# Fitting a minibinder to bacterial glutathione S-transferase

How does a small protein cover a surface where leucines and aromatic rings lie among charged side chains? Burying hydrocarbon is usually favorable, while taking water away from a charge is costly. This site on bacterial glutathione S-transferase presents both to a 71-residue helical minibinder. All structures and binding changes here are computational predictions, not observations.

Target sequence: MIDLYYAPTPNGHKITLFLEEAELAYRLIRVDIGKGEQFHPQFLAISPNNKVPAIVDHMPADGGAPLSVFESGAILLYLAEKSGKLLSGELRERYVTLQWLFWQVGGLGPMLGQNQHFSHSAPQTVPYAIERFQVETQRLYGVLISAWDAARGLAATTTVSPTSPPGPG

Starting binder: MDYIKGKTEKQLKRFIFLMFFLLINFEYYAKMKIEILKENQPEQKGVIEMLEKMAKALGEIAQEAKEILKQ

Predicted complex (target, then binder):
């Protein structure tokens, strides 16, 4: 049984999406960020960075005590190992997945966190910072769209294959 | 990069799921930013408009990915 400590955030949605696709049983434990529940001592014990999502696996593969994991990227990797699903054991395919996962957790997430700071919390407007994060957001979008266009082209070719004659070559 | 040319249906579906996953995540971030800007810096109309176009495109592409995964 896996406990998922969550709030309705992009990082929380990543974990629920994975758990549903991997068909892993889990229990949702809401952490109310608005009430500061992320700072409660019991939560800090499993997520010292005071952020959701975090999990507790009560049945870890080593047969030991319940295992806690924080960081959405680490949670996804842990669940992939536990389920044997959605992450390939093949070296080349696995690192395609890992590089995109680190792209999201190391680039997109932190960039938007800084953007929220300068848009909401900063004591004064800093136009250069706003422009810089806008440019970076557009760059990240272009990277993802290019990867999707390549993937869609392959999917369309595979889907049409039964009605298309093979080329001579 | 030849792993793309020889992909099995299973390998392709895993990659499409990865892309769907990233698209949904990015769309959600864009929508959150739009709401924050509209509430706190509504004068940033150009940035808000750019993010709205981006979020719409991400959502449409994510739906396309979802339909492919159902097949």

Each candidate modifies the incumbent, the best design so far.

## Phenylalanine 17 to serine, leucine 23 to isoleucine

In the binder's first helix, Phe17 rests against target Glu21 and Leu86, and Leu23 against target Leu144 and Trp148. These substitutions are predicted to leave the binder about as able to bind, so the incumbent stays. Ile23 keeps both partners, while Ser17 only grazes Leu86, suggesting the ring is dispensable.

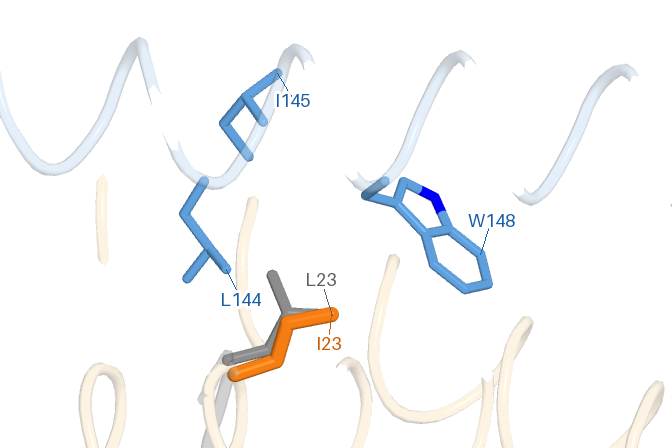
Leucine 23 to isoleucine near target Leu144, Ile145 and Trp148, with the old side chain gray, the new orange and target residues blue. In every panel, a dashed line is a polar contact in that particular model; some don't hold up in repeat predictions, and the text doesn't count them.

## Lysine 7 to tyrosine

Binder Lys7 sits in a loop without a steady target partner. When tyrosine is introduced, predicted binding improves, and this candidate becomes the incumbent. Tyr7 only brushes target Glu93 and Val96, so the benefit may be indirect: binder Gln11 gains a hydrogen bond to Glu93, and binder Phe15 reaches target Trp100.

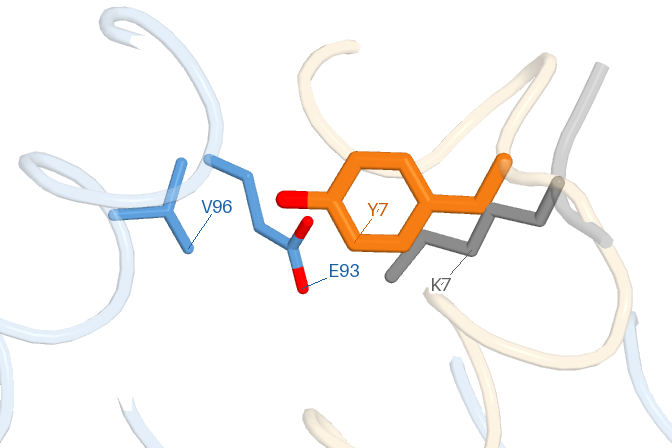
Lysine 7 to tyrosine near target Glu93 and Val96.

## Tyrosine 29 to glutamate

Binder Tyr29, in the first helix, lies against target Pro10 and Leu112. With glutamate, modelled engagement fades sharply. Glu29 keeps only Pro10, and its charge probably suits this nonpolar patch poorly.

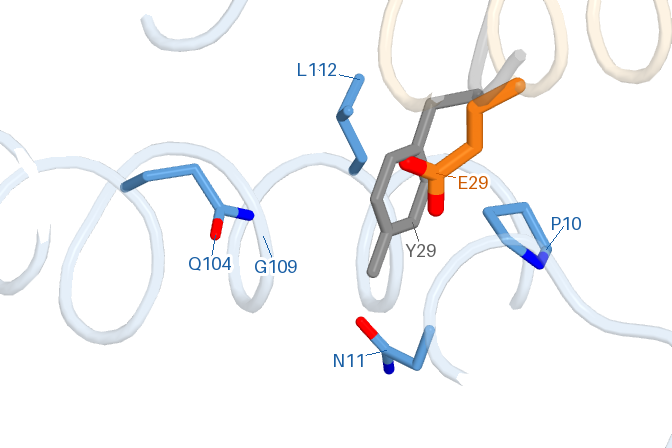
Tyrosine 29 to glutamate near target Pro10, Gly109 and Leu112.

## Leucine 51 to serine, methionine 54 to histidine

On the binder's second helix, Leu51 touches target Gln134, while Met54 meets target Thr137, Gln138 and Tyr141. Evaluated together, the substitutions badly hurt computed binding. No reliable arrangement of the complex emerges. Lost hydrophobic packing is plausible, but neither substitution can be singled out.

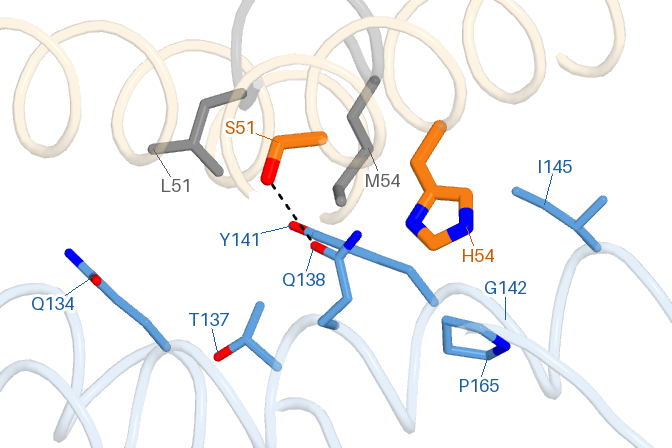
Leucine 51 to serine and methionine 54 to histidine near target Gln134, Thr137, Gln138 and Tyr141.

## Leucine 18 to lysine

Binder Leu18, in the first helix, nestles among target Leu86, Thr97, Trp100 and Leu101. With lysine, the binder is expected to rank far below the incumbent. Its placement becomes uncertain, probably because this greasy pocket cannot compensate a buried charge.

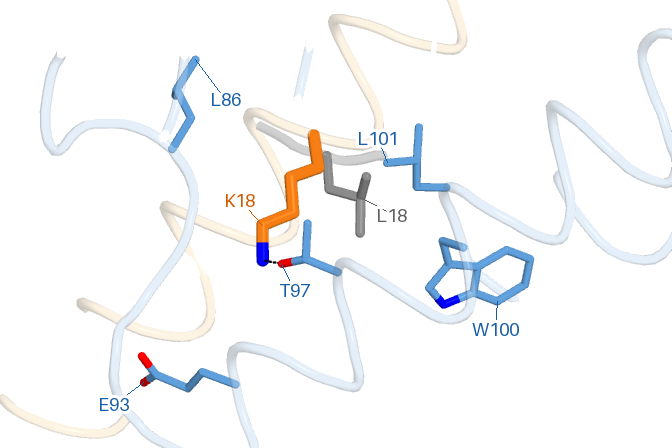
Leucine 18 to lysine near target Leu86, Thr97, Trp100 and Leu101.

## Phenylalanine 17 to glutamate, alanine 65 to isoleucine

Binder Phe17 touches target Phe18, Glu21 and Leu86, while Ala65, on the binder's second helix, touches target Trp148. Carrying both substitutions, the modelled complex appears less stable. Ile65 keeps Trp148, but Glu17 scarcely reaches Leu86. Repulsion from Glu21 or crowding at position 65 could be responsible.

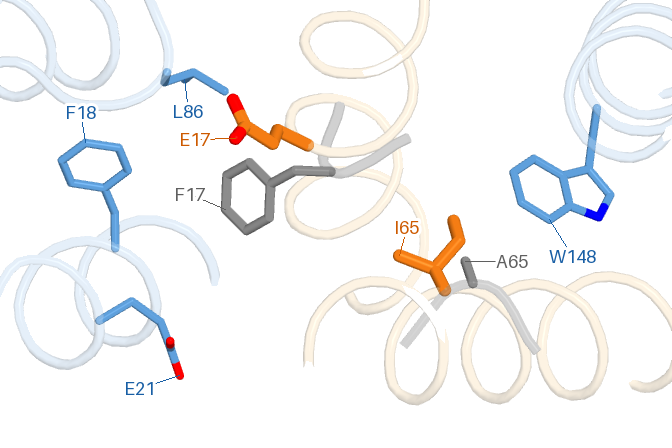
Phenylalanine 17 to glutamate and alanine 65 to isoleucine near target Phe18, Glu21, Leu86 and Trp148.

## Phenylalanine 20 to arginine, isoleucine 61 to aspartate

The binder's first helix sets Phe20 against target Glu21, and its second sets Ile61 against target Trp148. This variant is predicted to be better able to bind, and both substitutions carry forward. Arg20 forms a salt bridge with Glu21. Asp61 stays against Trp148, hydrogen-bonds to it and pairs with target Arg152. Complementary charges likely help, though their separate contributions are unknown.

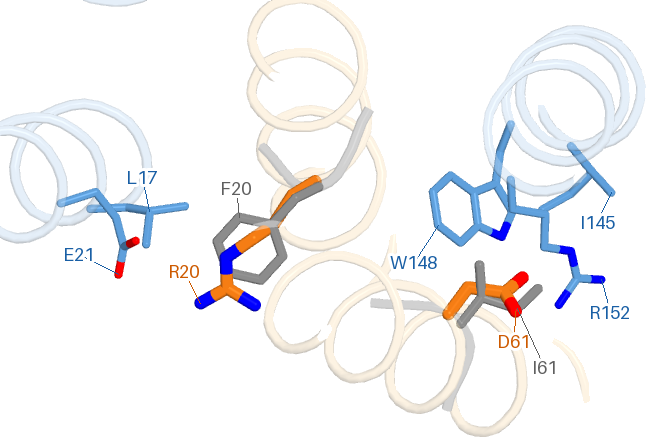
Phenylalanine 20 to arginine and isoleucine 61 to aspartate near target Glu21, Trp148 and Arg152.

## Alanine 57 to asparagine

Binder Ala57, on the second helix, grazes target Tyr141. When asparagine is introduced, predicted binding holds steady, and alanine stays. Asn57 makes the same glancing contact, suggesting a peripheral position.

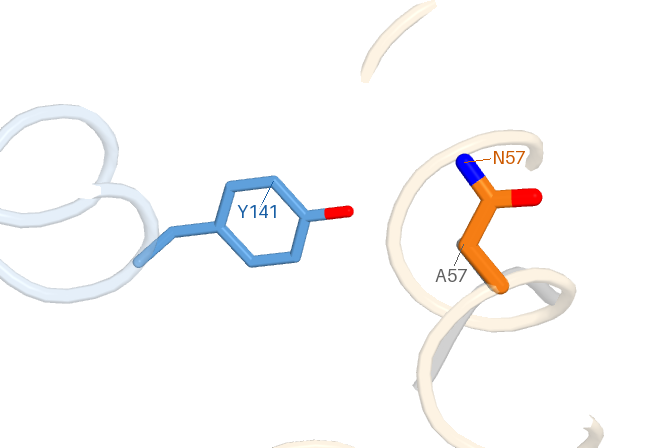
Alanine 57 to asparagine near target Tyr141.

## Isoleucine 36 to glutamate

Late in the first helix, binder Ile36 leans on target Gln116 and His120. With glutamate, computed engagement remains about level, and the incumbent stands. Glu36 hydrogen-bonds to the Gln116 backbone, but hydrogen bonds to target Asn115 and His120 disappear elsewhere, perhaps an even trade.

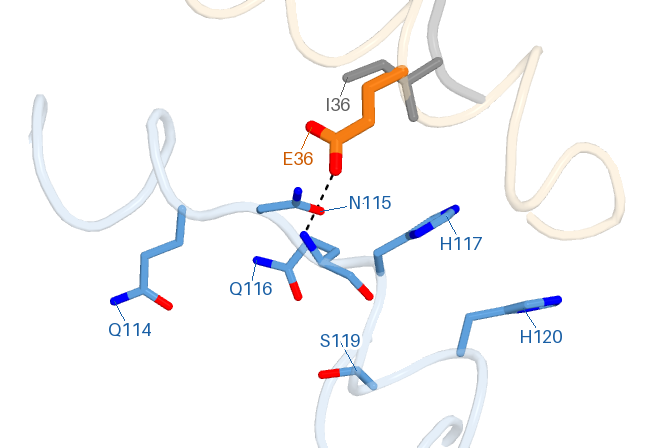
Isoleucine 36 to glutamate near target Asn115, Gln116 and His120.

## Asparagine 40 to histidine

A turn further along, binder Asn40 hydrogen-bonds to target His120. Histidine neither helps nor hurts predicted binding and is not kept. His40 preserves the bond and adds packing against His120, apparently to little effect.

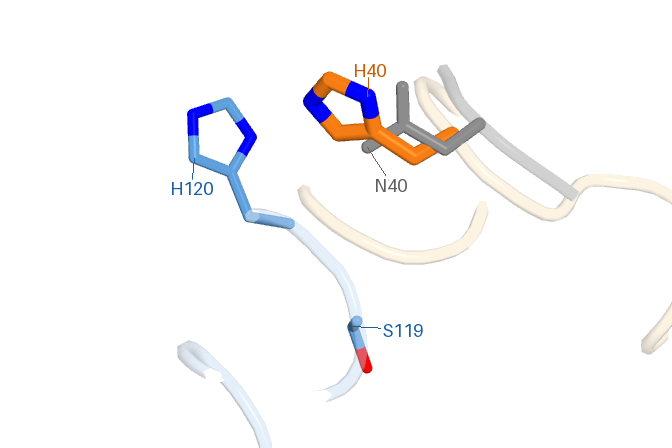
Asparagine 40 to histidine near target Ser119 and His120.

## Phenylalanine 17 to tryptophan

In this incumbent, binder Phe17 touches target Glu21. With tryptophan, the binder is expected to rank alongside the incumbent, which stays. The larger ring also reaches target Phe18 and Leu86, but extra coverage here seems to count for little.

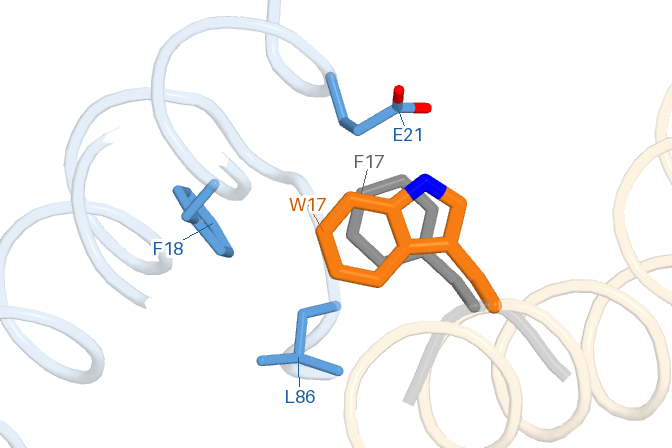
Phenylalanine 17 to tryptophan near target Phe18, Glu21 and Leu86.

## Tyrosine 29 to glutamate, in a new background

With Arg20 and Asp61 now in the binder, its Tyr29 touches target Pro10, Gly109 and Leu112. Carrying glutamate, the modelled complex appears far less stable. Again only Pro10 remains in contact, and this time the binder shifts, consistent with a poorly accommodated charge.

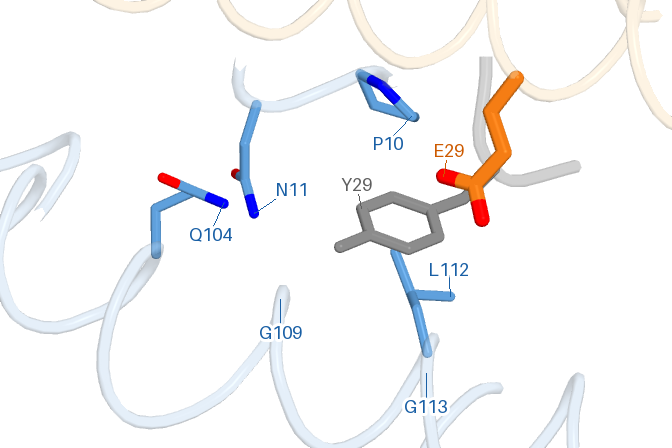
Tyrosine 29 to glutamate near target Pro10, Gly109, Leu112 and Gly113.

## Phenylalanine 15 to methionine

Binder Phe15, in the first helix, spans target Val96, Trp100 and Ala151. Methionine is predicted to leave the binder less able to bind. Met15 holds only Val96, suggesting that a flexible chain cannot replace the broad ring.

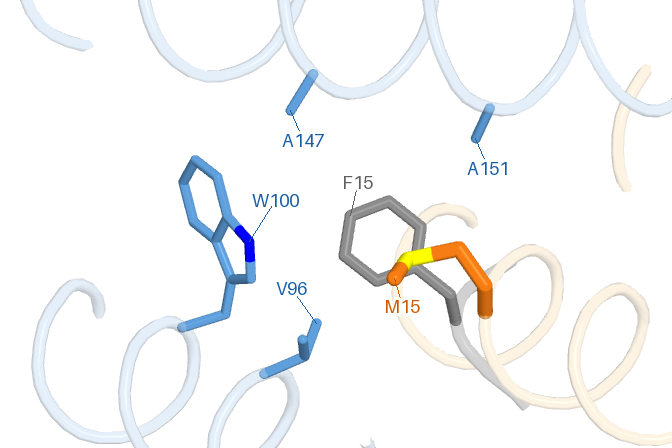
Phenylalanine 15 to methionine near target Val96, Trp100 and Ala151.

## Tyrosine 29 to asparagine

Binder Tyr29 still covers target Pro10, Gly109 and Leu112. When asparagine is introduced, predicted binding holds steady, and tyrosine stays. Asn29 touches only Leu112. Since losing the ring is tolerable, glutamate's penalty probably comes from its charge.

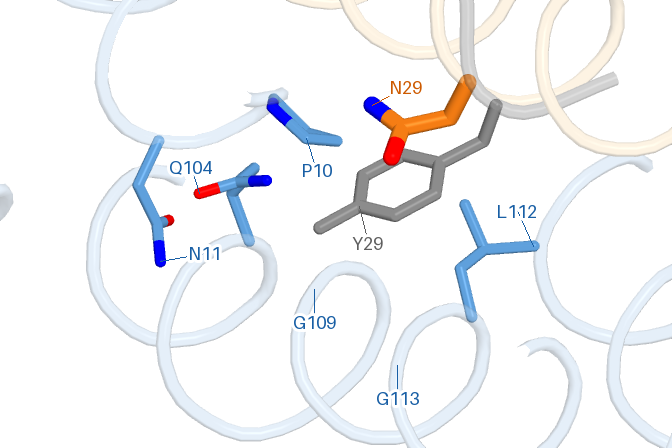
Tyrosine 29 to asparagine near target Pro10, Gly109 and Leu112.

## Isoleucine 24 to leucine

Midway along the first helix, binder Ile24 touches target Leu17. With leucine, modelled engagement intensifies, making this the incumbent. Leu24 keeps that contact and adds target Glu21, while binder Arg14 and Phe17 reach target Lys85. Moving the side chain's branch outward may let the helix settle more snugly.

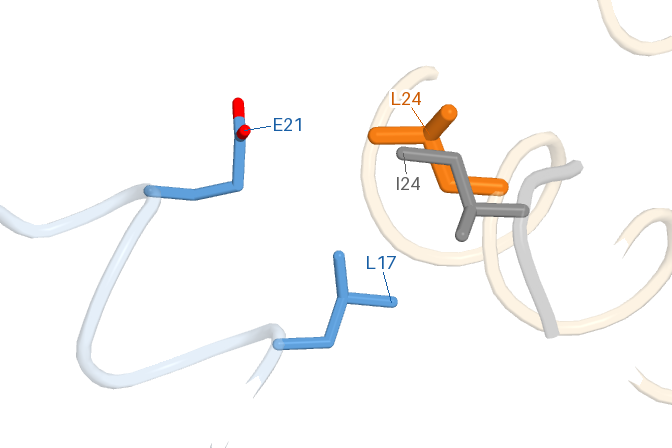
Isoleucine 24 to leucine near target Leu17 and Glu21.

## Arginine 14 to lysine, phenylalanine 15 to leucine

Binder Arg14 touches target Lys85 and Leu86 and forms a salt bridge with Glu93, while its neighbor Phe15 spans target Val96, Trp100 and Ala151. Together, the substitutions hurt computed binding. Lys14 keeps the bridge but loses Leu86, and Leu15 retains only Ala151. This echoes methionine at position 15, though lysine may contribute.

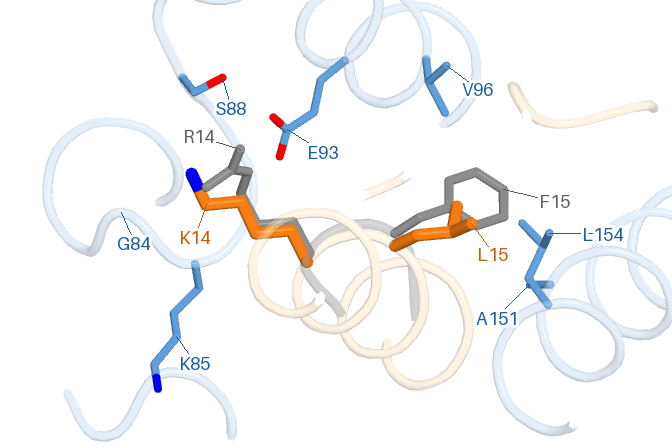
Arginine 14 to lysine and phenylalanine 15 to leucine near target Lys85, Glu93, Val96 and Ala151.

## Leucine 24 to aspartate, alanine 65 to leucine

Binder Leu24 meets target Leu17 and Glu21, and binder Ala65 meets target Trp148. With both substitutions, the candidate is predicted to rank far below the incumbent. The binder shifts, with Asp24 keeping only Leu17 and Leu65 still on Trp148. An acid near Glu21, added bulk at position 65, or both may be responsible.

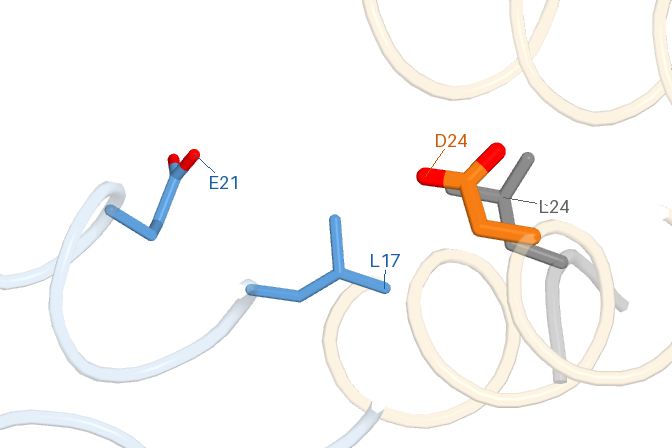
Leucine 24 to aspartate near target Leu17 and Glu21.

## Leucine 24 to phenylalanine

Here binder Leu24, lying against target Leu17 and Glu21, changes alone. Carrying phenylalanine, the modelled complex appears less stable. Phe24 trades Glu21 for target His13, and the binder's contacts with target Ala22 and Lys85 disappear. The ring may be too bulky for the same fit.

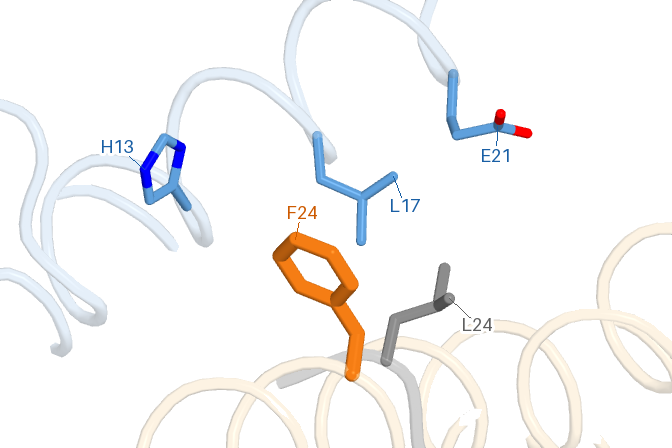
Leucine 24 to phenylalanine near target His13, Leu17 and Glu21.

## What this target wants from a binder

The best design combines lysine 7 to tyrosine, phenylalanine 20 to arginine, isoleucine 24 to leucine and isoleucine 61 to aspartate. Its predicted binding is far better than the starting binder's.

Final binder: MDYIKGYTEKQLKRFIFLMRFLLLNFEYYAKMKIEILKENQPEQKGVIEMLEKMAKALGEDAQEAKEILKQ

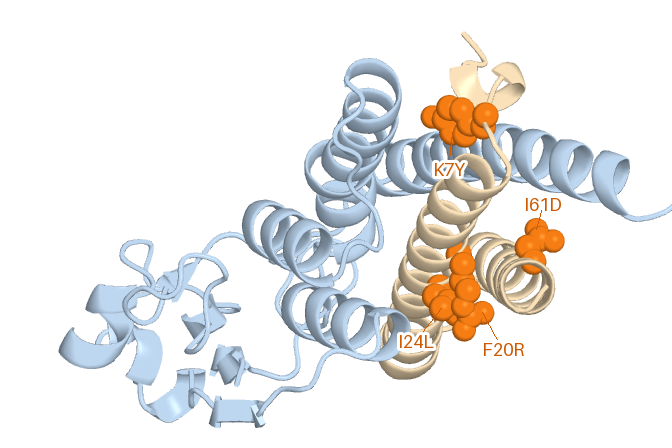
The final complex, with the target pale blue, the binder pale orange and side chains that differ from the start as orange spheres.

The predictions favor a hydrophobic face on the binder's first helix: phenylalanine at 15 and leucine at 18 around target Trp100, and leucine at 24 against target Leu17. Binder Met19, Phe21, Leu22 and Phe26 extend this face, though none is varied here. In the binder's loop, tyrosine is favored over lysine at 7, without a clear direct contact to explain it.

They also favor complementary polar groups, tested only as a pair: arginine at 20 facing target Glu21, and aspartate at 61 beside target Trp148 and Arg152. Binder positions 17, 36, 40 and 57 tolerate some variation, and 29 accepts tyrosine or asparagine, both neutral.

The substitutions to avoid are lysine at 18, glutamate at 29, methionine at 15 and phenylalanine at 24. Paired substitutions also cast suspicion on acids at 17 or 24, polar residues at 51 and 54, lysine at 14 with leucine at 15, and added bulk at 65.